# Minibinder mutations against a Micrococcales thioredoxin domain-containing protein

A binder at this site has to meet a chemically mixed surface, where exposed nonpolar side chains lie among acidic and basic ones, spread mostly over loops and helices. Covering a nonpolar group is generally favorable, whereas taking water away from a polar group has a cost unless the binder supplies a new partner. The target is a thioredoxin domain-containing protein from Micrococcales, and the sequence shown may be just one domain of it.

Target sequence: MDLMTPAGAEHPVVAELGITPGTAATFVQLSSRFCRPCRAAHQVLERVAATTPGVVHVDVDVSDHLALGERLDVRATPTVLVLDADGVERARVVGAPTFAQARAAVAALSTR

Starting design, a helical minibinder of 94 residues: PRRHRRVRRAAIRLARRMARHLPRSRAFMVRVVIANAYDALGIAGDDDDVDMSDEDGLTFLMGLLEVLERLPGDPARIRRYKRIARRLIRELRA

The predicted pose of the binder on its target:
């Protein structure tokens, strides 16, 4: 397994925000204050993390990380990065995911 | 009522002015606040005839004020924008 470097590279947000990637998935939620969909996304992703082994959820206020928001071309909040166990971005969701969508995103990372 | 529609139009104009005149990183956050307020309303161009609920208007104005309050320093332009935003919030709540 370790004879080859993974094809994708760890997303820079992992080191920049000091994230330890989850063993199954990491949801990096880019939020802002006074944002109803951000609160909905937070509740959904916290529930997925709490009920799914190896899933980590990190909620980041973009107004505290403006350079990051610009580099990622965040145009609306929430924006959710879906990282695999190596911290590689496998998907990006703009808007609040439903519980089913978030679970499907985790399942997609476990391709056979 | 007519007063609340006037307030919401003034809020949109304030946001557009902020996006044009604030430093680029702050203008980025203003654009995010505008986008979050508009679910499909379309702000393209100069149309300020946006029909926004009072609750959405308050959320929008509080978002603009948040951007202004996180700016370092307190130059006169920023103080003026804060005064306008706070006045509009008071008018929507009245």
């Amino acid at each position: 397994m370790d004879l080859m470097t993974p094809a994708g590279a760890e997303h820079p947000v992992v080191a920049e925000l000091g994230i330890t990637p989850g063993t199954a998935a990491t949801f990096v939620q880019l939020s802002s204050r006074f944002c109803r969909p951000c609160r909905a996304a937070h509740q959904v992703l916290e529930r997925v993390a709490a009920t799914t082994p190896g899933v980590v959820h990190v909620d980041v206020d973009v107004s505290d990380h403006l350079a990051l928001g610009e580099r990622l071309d965040v145009r609306a909040t929430p924006t959710v990065l879906v990282l695999d166990a190596d911290g590689v971005e496998r998907a990006r969701v703009v808007g609040a995911p439903t519980f089913a969508q978030a679970r499907a995103a985790v399942a997609a990372l476990s391709t056979r | 009522p007519r007063r609340h529609r006037r307030v919401r139009r003034a809020a949109i104009r304030l946001a557009r002015r902020m996006a044009r005149h604030l430093p680029r990183s702050r203008a980025f956050m203003v654009r995010v606040v505008i986008a979050n307020a508009y679910d499909a309303l379309g702000i393209a161009g100069d149309d300020d005839d946006v029909d926004m609920s009072d609750e959405d208007g308050l959320t929008f104005l509080m978002g603009l004020l948040e951007v202004l309050e996180r700016l370092p320093g307190d130059p006169a332009r920023i103080r003026r924008y804060k005064r306008i935003a706070r006045r509009l919030i008071r008018e929507l709540r009245a």

All structures and effects on binding described here come from computation, and none has been measured. Each mutant is made from, and compared with, the best design so far, called the template.

## V32L

V32 lies in helix 2 of the binder. The starting design cannot be placed reliably on the target, so the partners of this valine are unknown. Changing it to leucine is predicted to destabilize the complex. The mutant's placement is also uncertain, leaving no contacts to explain the result, and valine stays.

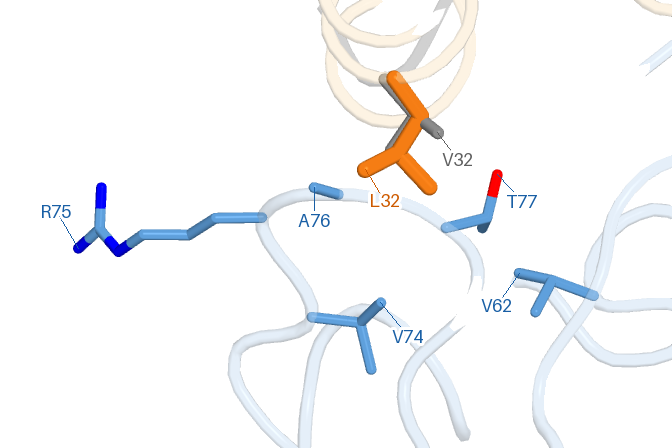
V32L near target V62 and V74 to T77, with the old side chain in gray, the new one in orange and target residues in blue. In every panel, a dashed line is a polar contact in that particular model; the text counts only contacts that most of the models share.

## M62R

This mutation replaces a flexible, nonpolar methionine in binder helix 3, whose contacts are likewise undefined, with a charged arginine. The prediction is a less stable complex. The mutant has no dependable binding geometry from which to read a cause, and the starting design remains the template.

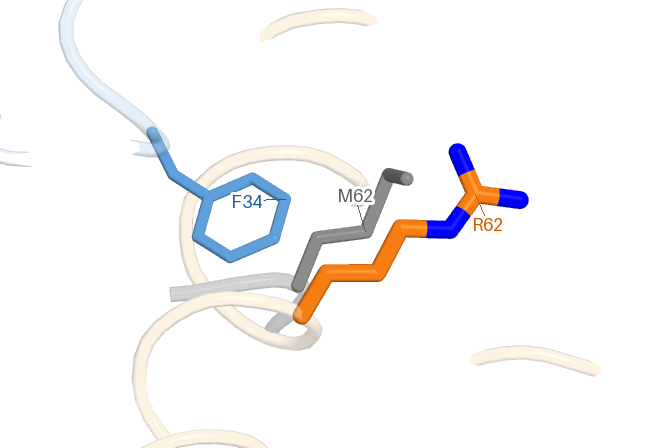
Binder mutation M62R beside target F34.

## R26H

R26, early in binder helix 2, has no assignable partner in the template. Histidine here is predicted to stabilize the complex greatly, and R26H is carried forward.

The binder now takes up a defined position, with H26 resting against target L66. A compact, mostly neutral ring probably suits this leucine better than a long, charged arginine does, although that contact may not account for the whole gain.

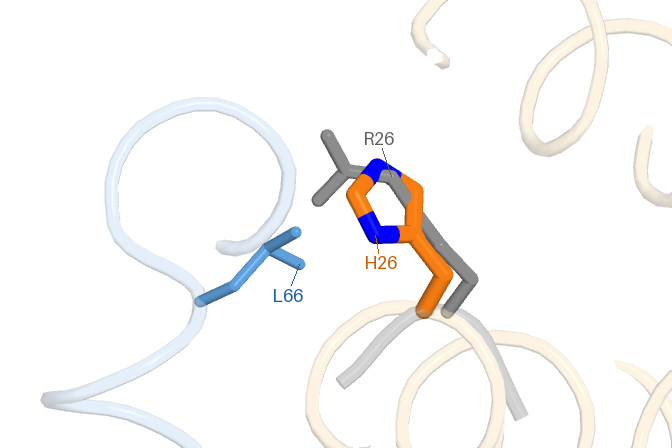
Binder mutation R26H beside target L66.

## E66D

E66 in binder helix 3 lies against target F34. Aspartate keeps the charge on a side chain that is one carbon shorter. The mutation is predicted to stabilize the complex and enters the template.

D66 still touches F34 and adds a salt bridge to target R33, the likely source of the gain. This apparently outweighs the changes at binder R70, which loses its hydrogen bond to the backbone of target S63 and comes close to the like charge of R33.

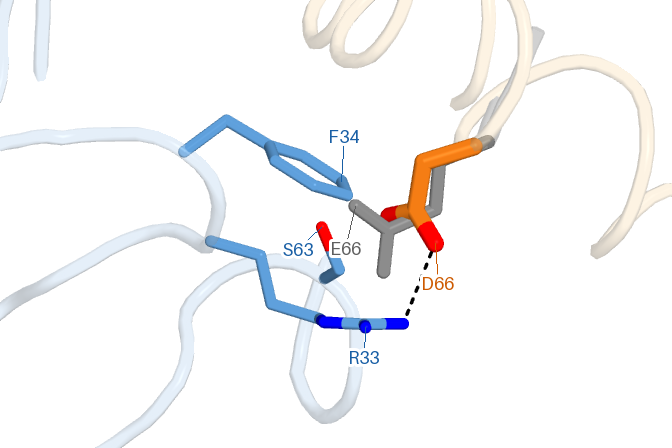
Binder mutation E66D with target R33, F34 and S63.

## R70L

Besides sitting near target R33, R70 in binder helix 3 forms salt bridges with target D61 and D64 and leans on S63. Replacing it with leucine is predicted to destabilize the complex severely, so arginine is kept.

L70 retains only the contact with S63, and binder F28 loses touch with target L66. Pairing with the aspartates appears to be worth much more than relief from the nearby positive charge.

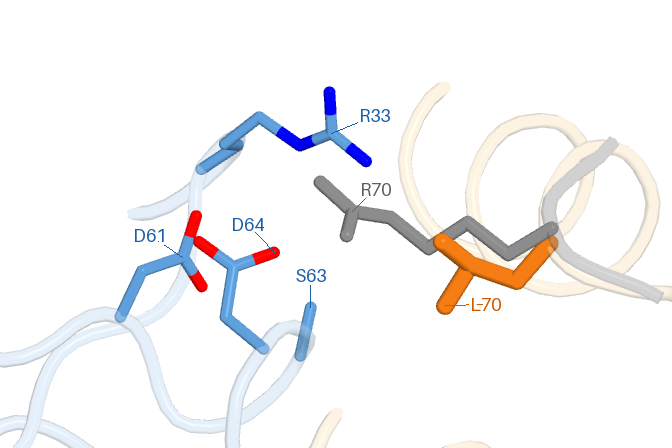
Binder mutation R70L with target R33, D61, S63 and D64.

## I12R, L22F, R24G and M62L

Binder I12, in helix 1, and L22, in a loop, make no lasting contact with the target. R24 in helix 2 pairs with target E70, and M62 rests on target F34. Together these mutations are predicted to cause a large destabilization, and none is retained.

The mutant has no reliable placement. Glycine removes a charged side chain and tends to loosen helices, but the mutations away from the interface could also disturb the fold, so the cause stays open.

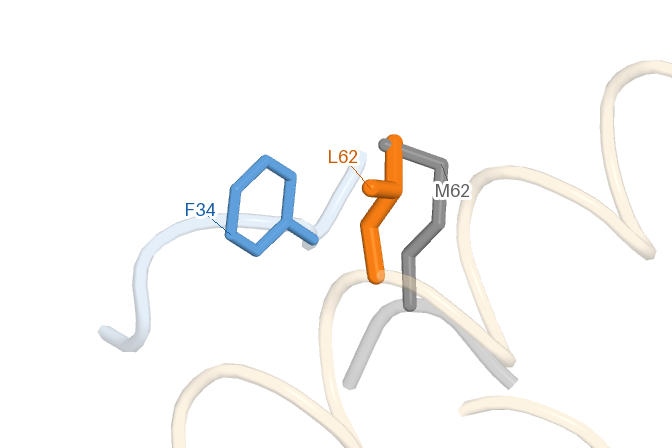
Binder mutation M62L beside target F34.

## R70F

Phenylalanine puts an aromatic ring in place of the binder arginine that bridges target D61 and D64. The complex is predicted to be far less stable, and the template keeps R70.

No trustworthy geometry emerges for this mutant. Since leucine and phenylalanine both fare poorly, nonpolar bulk seems a poor substitute for a positive charge facing this acidic patch.

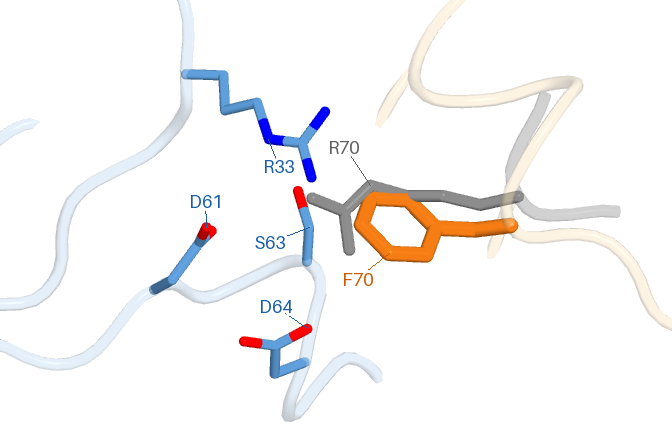
Binder mutation R70F with target R33, D61, S63 and D64.

## R24G, S25D, N36D and M62L

In binder helix 2, R24 forms a salt bridge with target E70, while S25 hydrogen-bonds to that glutamate and touches target L66. Farther along, N36 hydrogen-bonds to the backbone and side chain of target T77. Binder M62 contacts target F34. This combination is predicted to destabilize the complex strongly and is set aside.

G24 only grazes E70, and D25 stays on L66 but gives up the hydrogen bond. Binder D36 preserves the bonds to T77 and lies against target A76 and T77, while L62 still meets F34. Elsewhere, binder R70 regains the backbone of target S63, and F28 leaves target L66. Removing a positive charge and adding a negative one near E70 is a plausible cause, though no mutation is tested alone here.

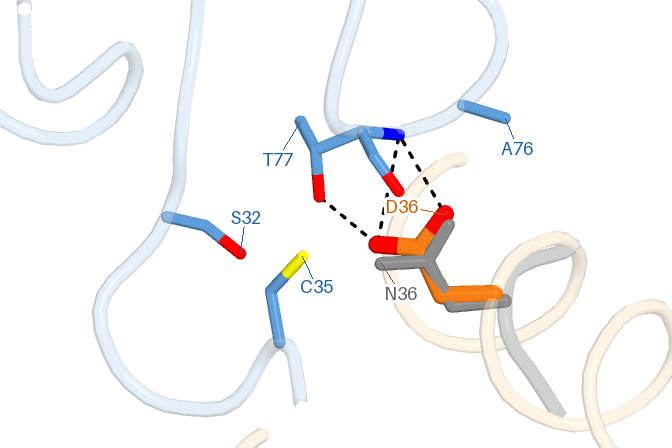
Binder mutation N36D with target S32, C35, A76 and T77.

## R24V

This mutant changes only binder R24, the salt-bridge partner of target E70. Valine is predicted to destabilize the complex and is not adopted.

V24 scarcely reaches the glutamate. The loss suggests that a long, positive side chain is useful here, although valine's weaker preference for helices may contribute.

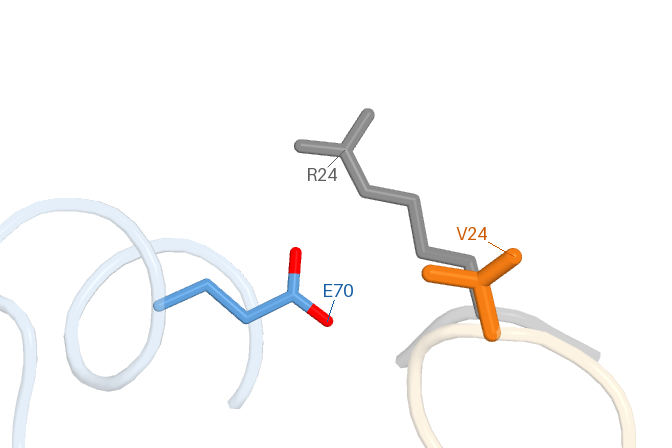
Binder mutation R24V beside target E70.

## R24K, S25L, F28Y and D66E

Binder R24 and S25 both engage target E70, and S25 also touches target L66. F28, on the same helix, sits among target V62, L66, G69, E70 and V74. Binder D66 pairs with target R33 and touches F34. The mutations are jointly predicted to stabilize the complex, and all four pass into the template.

K24 preserves the salt bridge. L25 trades serine's hydrogen bond for broader contact with target L66, A67 and E70. Y28 remains against G69, E70 and V74, and now hydrogen-bonds to the backbone of G69 and V74. Binder V32 also gains contact with target R75.

On helix 3, E66 touches R33 and F34 without the salt bridge and approaches the like charge of target D61. Binder R70 is no longer close to R33 and recovers its bond to the target S63 backbone. Better packing and backbone bonding along helix 2 may explain the gain, but no single mutation can be credited. D66E reverses an earlier improvement and could even be a cost that the others offset.

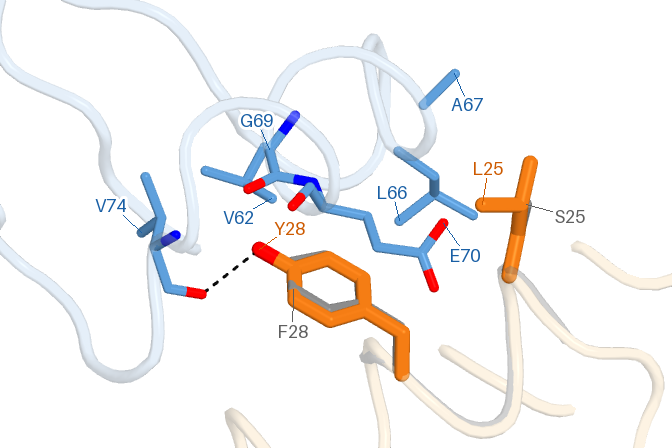
Binder mutations F28Y and S25L with target V62, L66, A67, G69, E70 and V74.

## H26R, V32L, M62E and K82L

In the template, binder H26 touches target L66, V32 lies against target R75 and A76, and M62 covers target F34. K82 in helix 4 has no persistent target partner. A large destabilization is predicted for this set, and the template is unchanged.

The mutant cannot be positioned with confidence. H26R undoes a large gain and V32L was unfavorable alone in the starting design, so both are suspects, as is the charge introduced beside F34.

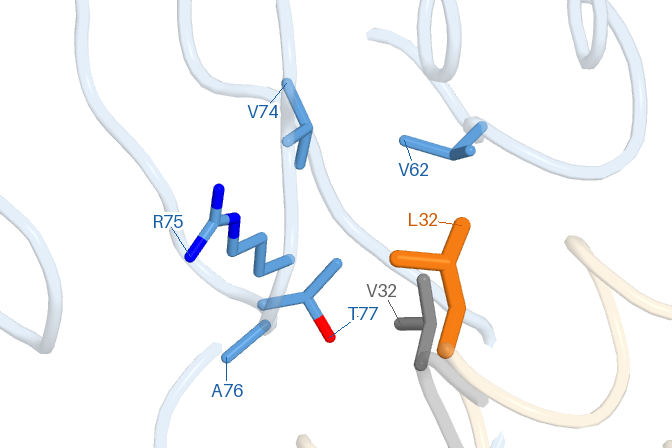
Binder mutation V32L, overlaid on the template's pose, with target V62 and V74 to T77.

## N36V, M62E, E66D and P75D

Binder N36 hydrogen-bonds to target T77, M62 touches target F34, and E66 touches both R33 and F34. P75, in a binder loop, makes no regular contact. These mutations are predicted to leave the complex much less stable, and none is carried forward.

V36 contacts target C35 and T77, but its side chain cannot form hydrogen bonds. Binder E62 stays against F34, and D75 has no steady partner. D66 restores the salt bridge to target R33, with binder R70 again near that arginine. The missing bonds to T77 and a carboxylate in place of methionine on the aromatic ring are the likeliest costs, though their shares are unknown.

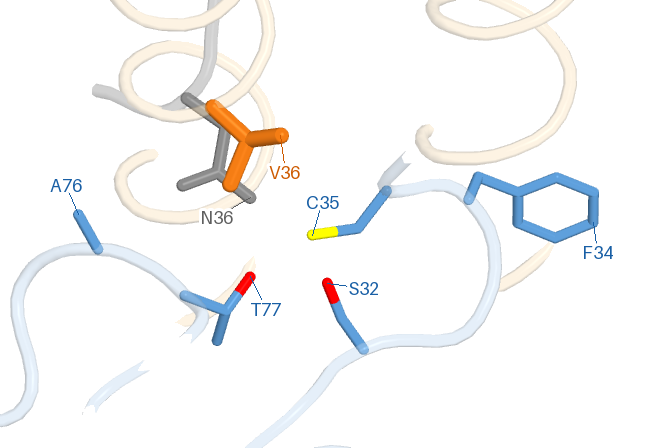
Binder mutation N36V with target S32, F34, C35, A76 and T77.

## V32Q, N36T, E55W and R70H

On binder helix 2, V32 meets target R75 and A76, and N36 bonds to T77. On helix 3, E55 forms a salt bridge with target R36, and R70 engages target D61, S63 and D64. Changing all four is predicted to destabilize the complex heavily, so the template stands.

The new contacts cannot be assigned. Threonine and histidine may be too short to reproduce the original polar bonds, and glutamine brings a polar group to a packing position, but these effects cannot be separated.

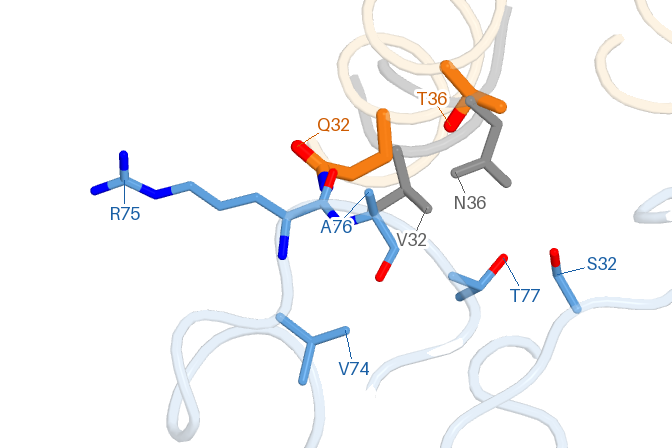
Binder mutations V32Q and N36T, overlaid on the template's pose, with target S32 and V74 to T77.

## N36L

Leucine is close in size to binder N36 but lacks the amide that hydrogen-bonds to target T77. This mutation alone is predicted to destabilize the complex greatly, and asparagine is retained.

The mutant has no well-defined binding mode. The likely reason is that T77 needs a polar partner, which fits the loss seen in the mutant containing N36V.

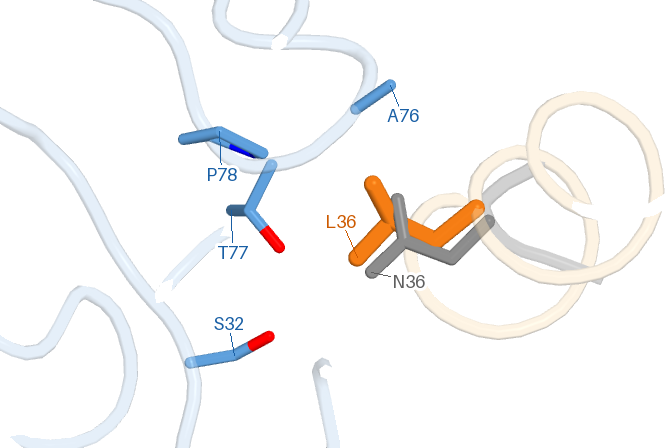
Binder mutation N36L, overlaid on the template's pose, with target S32, A76, T77 and P78.

## R31T, V32R, T59R and E66D

R31 in binder helix 2 only brushes target R75, whereas V32 sits against R75 and A76. On helix 3, T59 touches target F34, and E66 touches R33 and F34. The prediction is a far less stable complex, and the mutations are dropped.

There is no reliable structure to inspect. The new arginines may crowd places that held small side chains, and position 32 would carry a positive charge next to target R75.

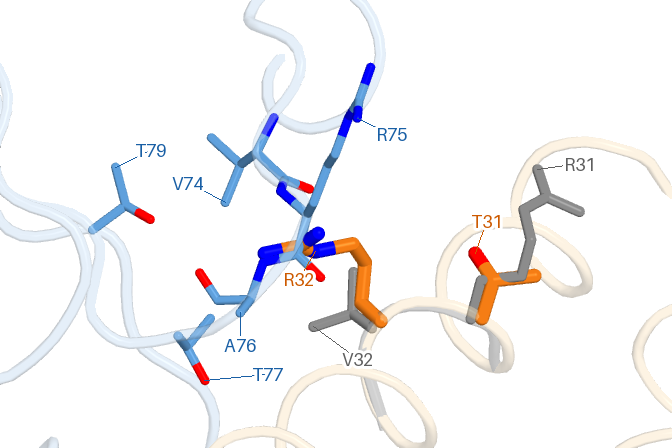
Binder mutations V32R and R31T, overlaid on the template's pose, with target V74 to T77 and T79.

## E55D

Aspartate shortens binder E55, which reaches from helix 3 to pair with target R36. The predicted stability of the complex is essentially unchanged, and the template keeps glutamate.

D55 has no sustained contact with the target, so the salt bridge seems to add little. Ion pairs exposed to water often gain only about as much as they cost in hydration and side-chain freedom.

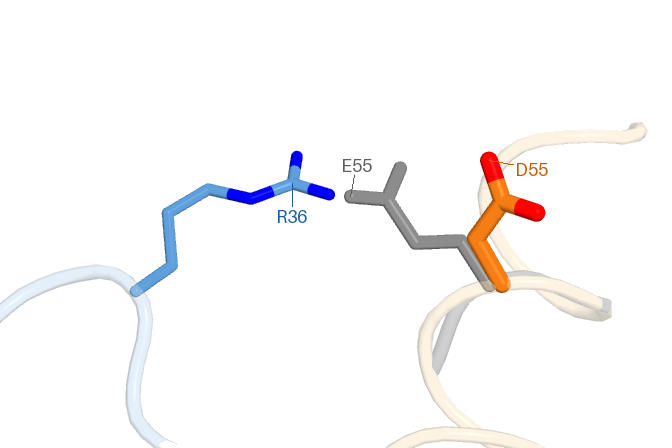
Binder mutation E55D beside target R36.

## Y28F, N36D, M62L and E66D

Binder Y28 hydrogen-bonds to the backbone of target G69 and V74, and N36 bonds to T77. Binder M62 and E66 both contact target F34, with E66 also touching R33. The combination is predicted to destabilize the complex and is not kept.

F28 still lies against G69, E70 and V74 and adds target V62, but loses the backbone bonds. Binder D36 keeps the bonds to T77 and presses against A76 and T77, and L62 remains on F34. D66 pairs with R33, which again lies near binder R70. The missing tyrosine hydroxyl is a reasonable explanation, but N36D and M62L also occur in an earlier unfavorable mutant and may share the responsibility.

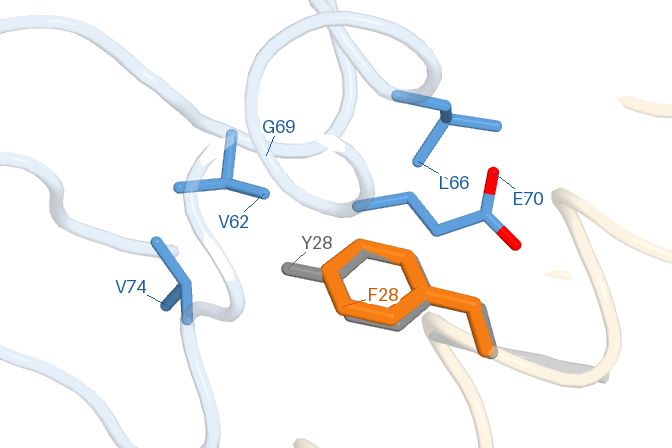
Binder mutation Y28F with target V62, L66, G69, E70 and V74.

## The final design: R24K, S25L, R26H and F28Y

The best design of the series: PRRHRRVRRAAIRLARRMARHLPKLHAYMVRVVIANAYDALGIAGDDDDVDMSDEDGLTFLMGLLEVLERLPGDPARIRRYKRIARRLIRELRA

It is predicted to form a far more stable complex than the starting design, with a confidently modelled interface. All its net changes lie in helix 2, since binder position 66 has returned to glutamate.

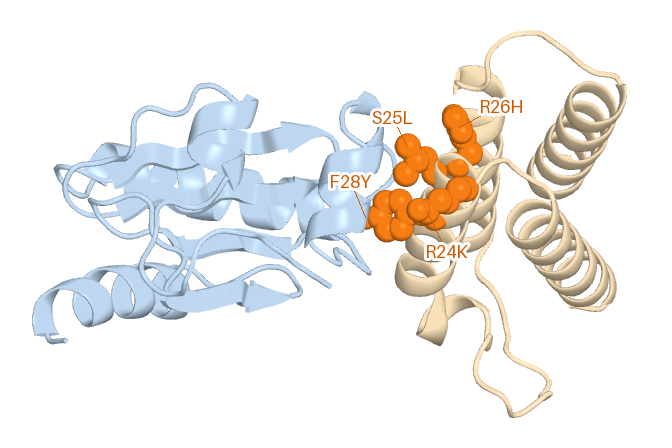
The whole final complex, with the target in pale blue, the binder in pale orange and side chains that differ from the start as orange spheres.

## What the predictions favor

Binder helices 2 and 3 carry the modelled interface, and the strongest single-mutation evidence concerns positions 26, 36 and 70. The predictions favor histidine over arginine at 26, beside target L66, a hydrogen-bonding asparagine at 36 for target T77, and arginine at 70 for target D61 and D64. Nonpolar replacements at 36 or 70 are the clearest things to avoid.

Along the rest of helix 2, they favor lysine or arginine at 24 for target E70, and a compact valine at 32 against target R75 and A76. Every mutant with a larger residue at 32, or with glycine or valine at 24, fares worse. Leucine at 25, which joins binder H26 and M29 around target L66, and tyrosine at 28, which bonds to the target backbone, are supported as part of a group.

On helix 3, T59 and M62 cover target F34, and no mutant that charges either position is favored. Position 66 accommodates either acidic residue, with aspartate ahead in the only isolated comparison, while the salt bridge from position 55 appears dispensable.